Scientist: The target is a TerB family tellurite resistance protein from Flavobacteriaceae: MSEYLKYNISFYQNLGKLFYAIAAADKVVKAEELTKLQELIENDLLTSHIVNAESKADAQNAIINTFVWLDNDNEYNAEACYNSFVSFLDENRALFSNEINSVIMKIAGKISSSFSGQNKSELIMLAKLNLELKKQHAD

The starting nanobody, numbered sequentially like the target, is: EVKLVESGGGLVQPGGSLRLSCAASGSTSSISPMGWYRQTPGKQRDLVADISRRGTTFYGDSVKGRFTISRDNTKNTVYLQMNSLKPEDTAVYYCYGLSLGSPTYWGQGTQVTVSS

Modelled complex:
Amino acid sequence: MSEYLKYNISFYQNLGKLFYAIAAADKVVKAEELTKLQELIENDLLTSHIVNAESKADAQNAIINTFVWLDNDNEYNAEACYNSFVSFLDENRALFSNEINSVIMKIAGKISSSFSGQNKSELIMLAKLNLELKKQHAD
Amino acid sequence: EVKLVESGGGLVQPGGSLRLSCAASGSTSSISPMGWYRQTPGKQRDLVADISRRGTTFYGDSVKGRFTISRDNTKNTVYLQMNSLKPEDTAVYYCYGLSLGSPTYWGQGTQVTVSS
Repeated sequence: MSEYLKYNISFYQNLGKLFYAIAAADKVVKAEELTKLQELIENDLLTSHIVNAESKADAQNAIINTFVWLDNDNEYNAEACYNSFVSFLDENRALFSNEINSVIMKIAGKISSSFSGQNKSELIMLAKLNLELKKQHAD
Repeated sequence: EVKLVESGGGLVQPGGSLRLSCAASGSTSSISPMGWYRQTPGKQRDLVADISRRGTTFYGDSVKGRFTISRDNTKNTVYLQMNSLKPEDTAVYYCYGLSLGSPTYWGQGTQVTVSS
């Protein structure tokens, strides 16, 4: 289980897509917000069951690199990035345990509340994310 | 479908230089960042560098100032110029391409060995 997650860089890249989508929902992402995201990842994700000590740097780099790519190129809107994450989720639901989903929702909520305050688009996206993650349990 | 082909690896002495190339073919319009991960035995792959279609670059901390990534969009090819090579740069270097649509594309890997 943990060994499988250690070798799946695509999982972390898709978390980057999700976190960008929430941060960029109906707004421009600022440089200070990237620093805050790095803190959230370190404090909430890298201390969780998802990532062991040997994978911490690789996980953070994959998430942050993907976020930075999406932000700097500004080629894709938040909805497209969110939909890309959901496609990955649908294809890989075995990776998304209840414990992992709880951590994802916690970080997503903190991103929403920390970056320029919450807006309606972020709240709608968080609600949609919660429903998508709950589908995993209905299967 | 996208295919990535690396070239340019080999054996070099410490302080030396190598240049890696990665050419993408197939349905390449969806690939934006292309670049390199490297892997030593028993470890996860480390992000070395990448560059987007628009020229945005990213470098891992251990290679900043020594490695330079560049991209020729007309050939869908990225280049990694590796200068001041150290024994700790020894690894298999994997080209990768990331698209918004899954999956992530990987090359077959090329060995770089920095040794006397």

Colleague: Every structure and binding outcome here is computed rather than measured.

Scientist: The first variant is F58Y, in the binder's CDR2, where the phenylalanine rests against the target's N65. What happens?

Colleague: Predicted affinity falls, so the starting design remains the reference. The tyrosine keeps N65 and hydrogen-bonds to target N61, but binder T56 and L100 lose contacts with target N72 and K17. The new bond may not repay those losses.

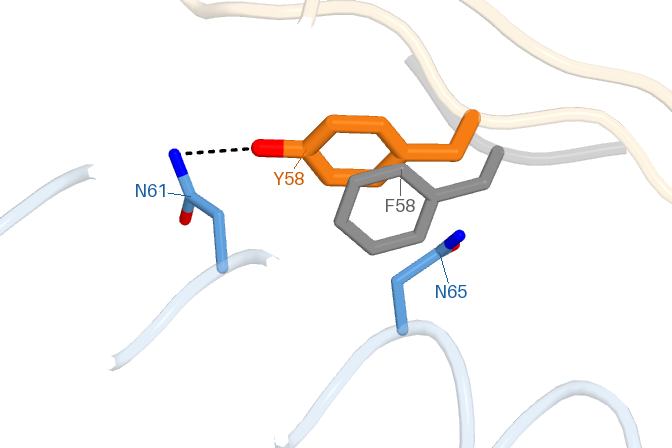
F58Y beside target N61 and N65, with the old side chain gray, the new one orange and target residues blue. In every panel, a dashed line is a polar contact in that particular model; a bond that most other predictions lack is treated as absent in the text.

Scientist: What about S32D in CDR1? The serine lies against target W69 and hydrogen-bonds to it and D73.

Colleague: Predicted binding is essentially unchanged, and the serine stays. The aspartate hydrogen-bonds to target Y76 but sits near the acidic D73 and E75, so repulsion may cancel the gain.

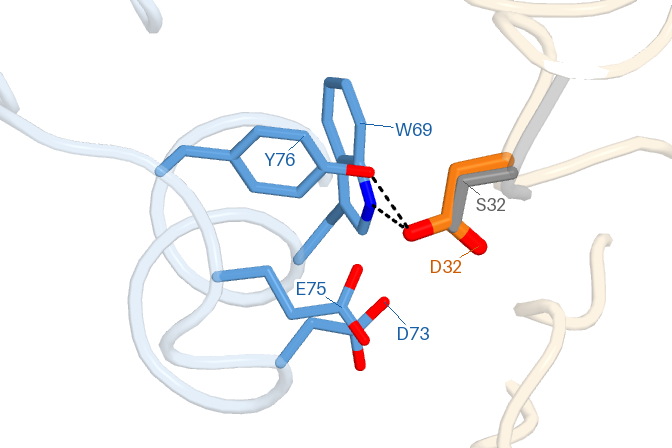
S32D with target W69, D73, E75 and Y76.

Scientist: And S30I, at a CDR1 serine that only grazes target Y76?

Colleague: That is expected to hurt badly, and it is dropped. No reliable binding pose emerges, which the serine's faint contact doesn't explain.

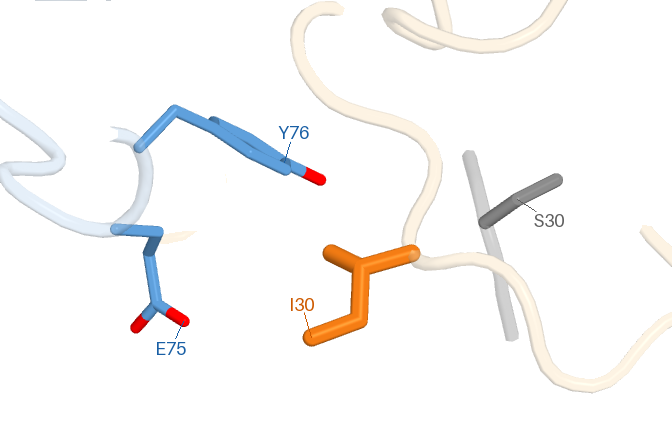
S30I near target E75 and Y76.

Scientist: P33M replaces a CDR1 proline that sits against target W69. How does it fare?

Colleague: It comes out ahead in the prediction and becomes the reference. Methionine also contacts W69, while binder S32 shifts its hydrogen bonds from target W69 and D73 to E75 and Y76. A flexible, nonpolar chain may fit the tryptophan better, and removing proline may let the loop resettle.

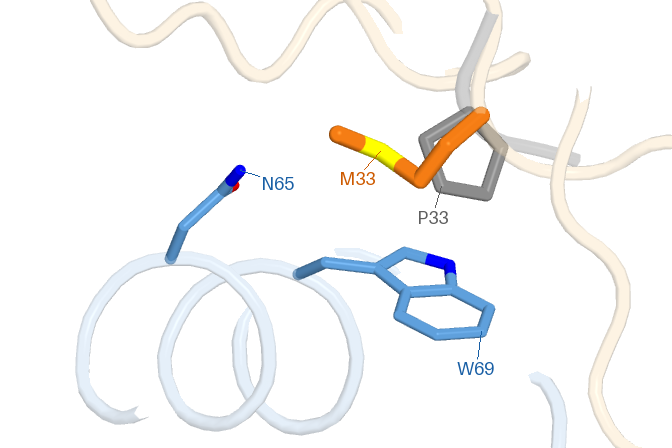
P33M with target N65 and W69.

Scientist: Suppose R54G, F58Y and S99R come together. Binder R54 lies against target D73 and bonds to its backbone, F58 now touches N61 and N65, and S99 in CDR3 brushes K17 and W69.

Colleague: Predicted binding is sharply reduced, with no dependable pose, so the reference stands. Glycine removes a positive side chain from an acidic patch, and R99 could bring one near target K17, but the blame can't be assigned to one replacement.

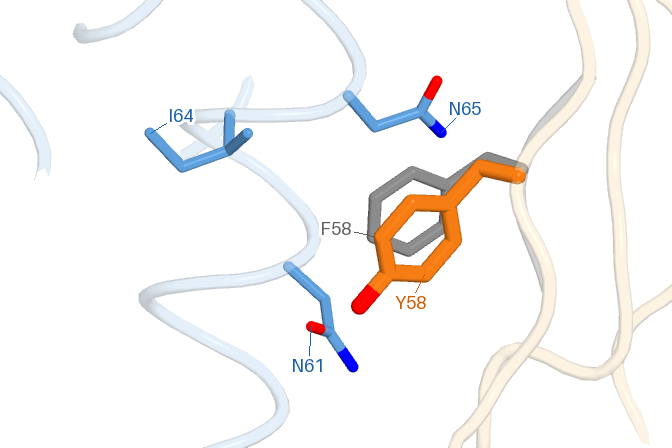
F58Y with target N61, I64 and N65, the variant overlaid on the reference pose.

Scientist: How about M33I, T56N and L98F? M33 contacts target W69, T56 in CDR2 touches N72 and hydrogen-bonds to D73, and L98 in CDR3 meets Q13 and W69.

Colleague: This variant falls behind in the prediction and is set aside. I33 keeps W69, F98 adds target T66, and N56 holds D73 but loses N72. Binder S32 also loses its bond to target Y76. Stiffer side chains around W69 might fit less well, though no replacement is isolated.

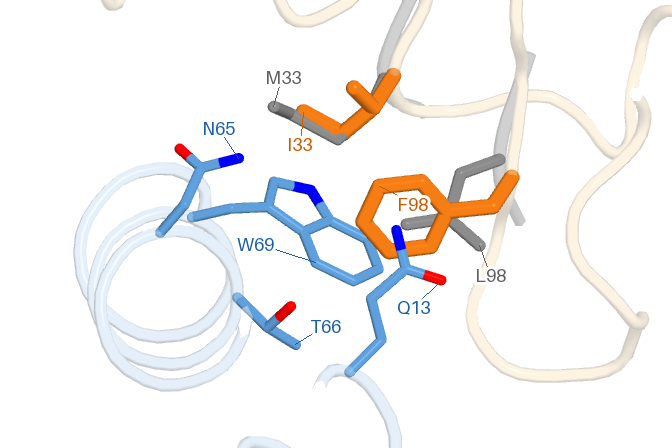
L98F and M33I with target Q13, N65, T66 and W69.

Scientist: Take S52L, in CDR2. The serine hydrogen-bonds to target D73.

Colleague: Predicted affinity drops, so serine is retained. Leucine reaches target W69 but cannot bond to D73, and binder T56 loses its D73 bond too. Although binder S32 picks one up, the aspartate seems to prefer a small polar partner at 52.

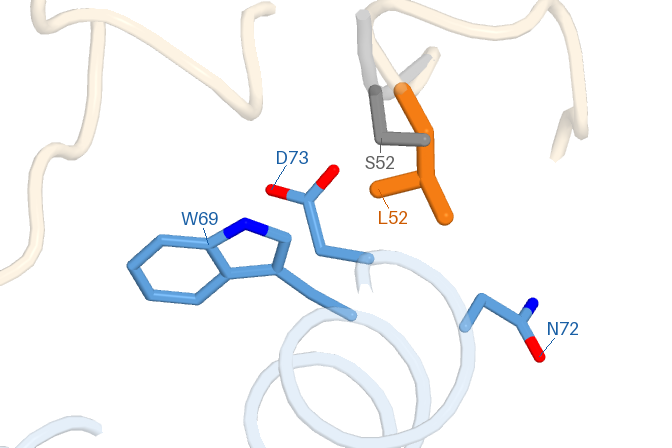
S52L with target W69, N72 and D73.

Scientist: What does M33R do, given the methionine's contact with target W69?

Colleague: It comes out about level in the prediction, and methionine stays. Arginine still lies against W69, plausibly through its long stem, and hydrogen-bonds to target T66. Binder D50 and S32 lose bonds to target N65 and E75, perhaps offsetting that.

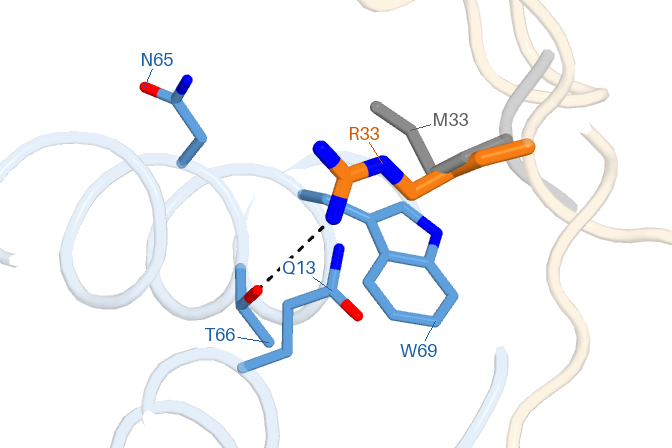
M33R with target Q13, N65, T66 and W69.

Scientist: Consider S30M, F58Y and T104S. Binder S30 skims target Y76, F58 rests on N61 and N65, and T104 in CDR3 hardly reaches Q13.

Colleague: Together they are expected to hurt, and none is kept. S104 hydrogen-bonds to Q13, M30 finds no stable partner, and Y58 retains only N65. The tyrosine is a suspect, given its earlier result alone, but the others may contribute.

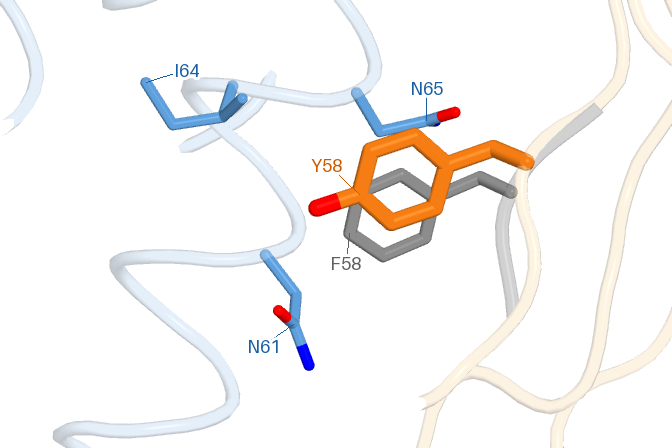
F58Y with target N61, I64 and N65.

Scientist: And M33F, swapping the methionine against target W69 for an aromatic ring?

Colleague: Predicted affinity falls steeply, so M33 remains. No convincing pose is found. Since methionine and arginine both fit, the space beside W69 probably accepts a long, flexible chain but not a broad, rigid ring.

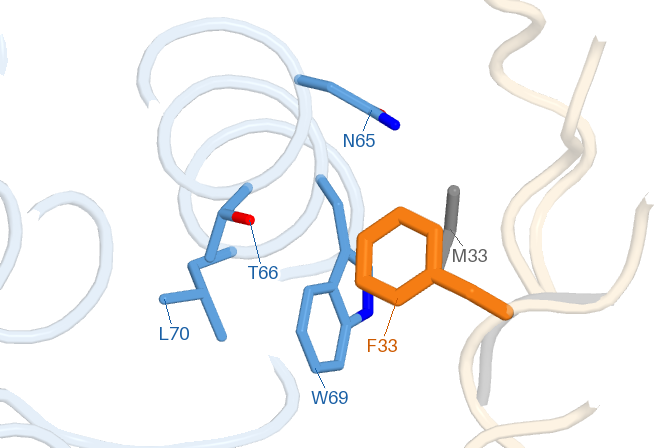
M33F with target N65, T66, W69 and L70, overlaid on the reference pose.

Scientist: What about L98R, L100Q and T104Y in CDR3? L98 touches target Q13 and W69, and T104 grazes Q13. L100 nestles among K17, Y76, A80, C81 and S84, with backbone hydrogen bonds to K17 and S84.

Colleague: The variant lands far behind in the prediction, without a trustworthy pose, and is discarded. Putting polar glutamine into the leucine's partly nonpolar pocket is a plausible cause, but the added charge at 98 or bulk at 104 could also matter.

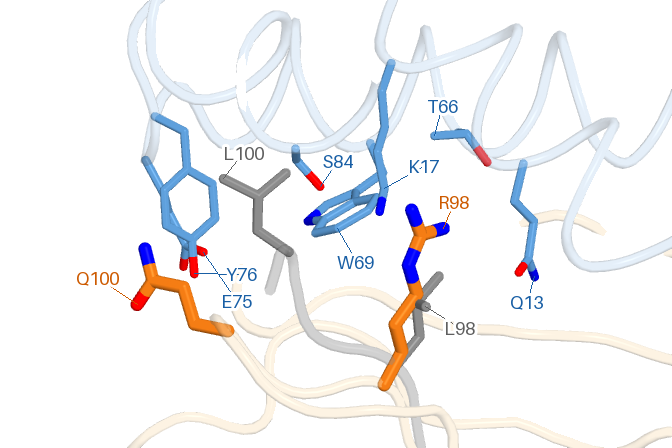
L100Q and L98R with target Q13, K17, T66, W69, E75, Y76 and S84, overlaid on the reference pose.

Scientist: R53K changes a CDR2 arginine that forms a salt bridge with target E75. What follows?

Colleague: Predicted binding is much the same, and arginine stays. Lysine preserves the salt bridge, suggesting that either positive side chain serves.

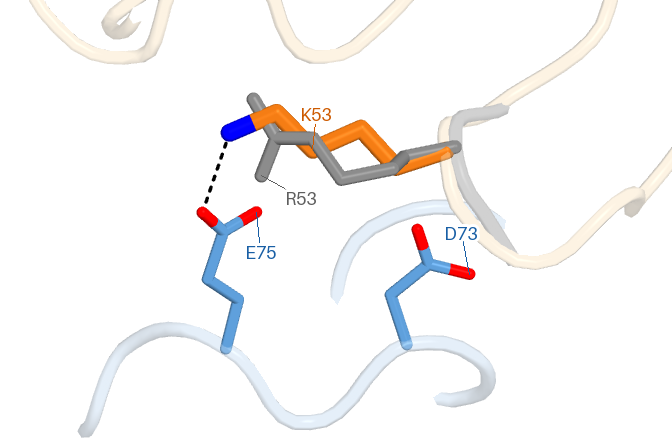
R53K with target D73 and E75.

Scientist: And F58Q, where the ring lies against target N61 and N65?

Colleague: Predicted binding is reduced, so phenylalanine is kept. Glutamine touches only N65, and binder D50 loses its bond to that residue. With tyrosine also behind, this stretch of target helix appears to favor a purely nonpolar ring.

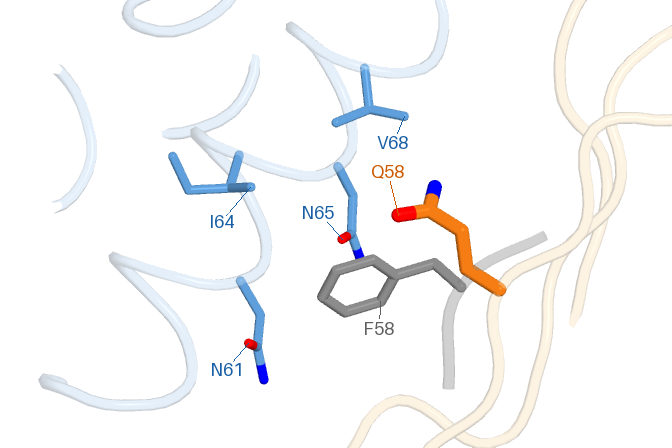
F58Q with target N61, I64, N65 and V68.

Scientist: What does S32D do with M33 beside it? The serine now touches target W69 and hydrogen-bonds to E75 and Y76.

Colleague: Predicted affinity rises, and this becomes the reference. The aspartate lies against W69 and Y76 and hydrogen-bonds to Y76. It is still near E75 but no longer close to D73, while binder R54 gains contact with E75. The same replacement was neutral beside proline, so M33 probably lets the loop place the charge more comfortably.

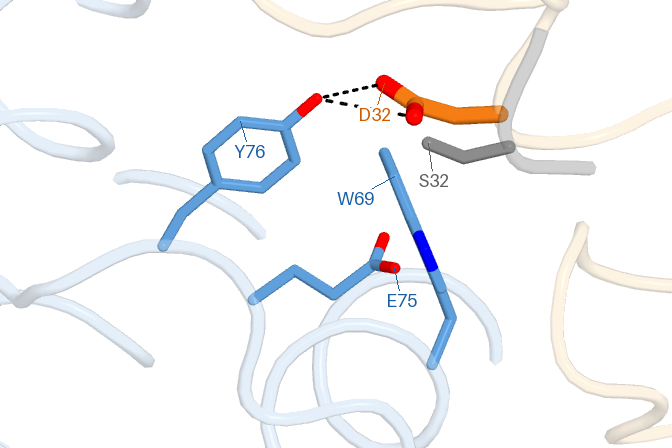
S32D with target W69, E75 and Y76.

Scientist: How do Y96H, L98Q and T104A fare in CDR3? Y96 brushes target Q13, L98 contacts Q13 and W69, and T104 now hydrogen-bonds to Q13.

Colleague: Predicted binding is improved, and all three are carried forward. H96 still only brushes Q13, Q98 keeps Q13 but leaves W69, and A104 gives up the hydrogen bond, just skimming target S10 and Q13. These contacts don't explain the gain, and no single replacement can be credited.

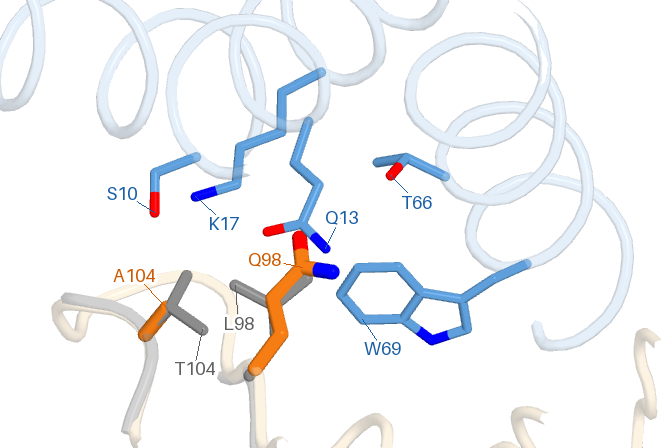
L98Q and T104A with target S10, Q13, K17, T66 and W69.

Scientist: Which design is best overall?

Colleague: That one, with S32D, P33M, Y96H, L98Q and T104A. It comes out far ahead of the start in the prediction, with a confidently modelled interface: EVKLVESGGGLVQPGGSLRLSCAASGSTSSIDMMGWYRQTPGKQRDLVADISRRGTTFYGDSVKGRFTISRDNTKNTVYLQMNSLKPEDTAVYYCHGQSLGSPAYWGQGTQVTVSS

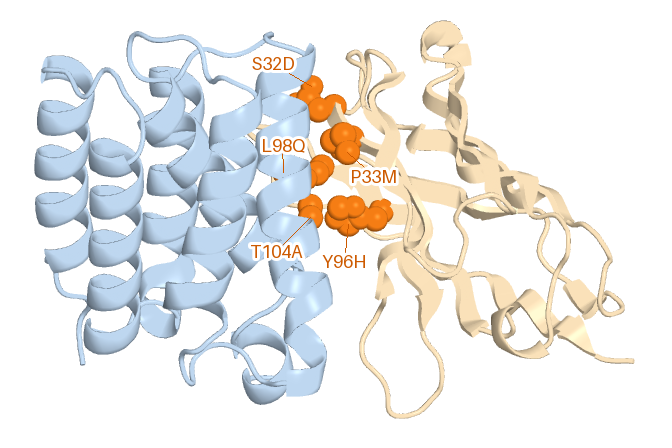
The final complex, with the target pale blue, the binder pale orange and side chains that differ from the start as orange spheres.

Scientist: So what does this target want from a binder?

Colleague: The predictions favor surrounding target W69, here with binder D32, M33, S52 and F58. Position 33 suits a long, flexible chain such as methionine, with arginine about equal. Position 58 prefers phenylalanine, spanning target N65, V68 and W69. Aspartate at 32, bonded to target Y76, is expected to help once M33 is present.

The target's acidic D73 and E75 are met by small hydroxyl side chains at binder 52 and 56 and positive ones at 53 and 54. Binder L100 fills the pocket by target Y76, A80 and C81 and looks worth preserving, though it is never replaced alone. Near target Q13, binder H96, Q98 and A104 are favored as a set.

The predictions argue against isoleucine at binder 30, phenylalanine at 33, leucine at 52, and tyrosine or glutamine at 58. They also show that an extra hydrogen bond need not help, and that a replacement's effect can depend on its neighbor.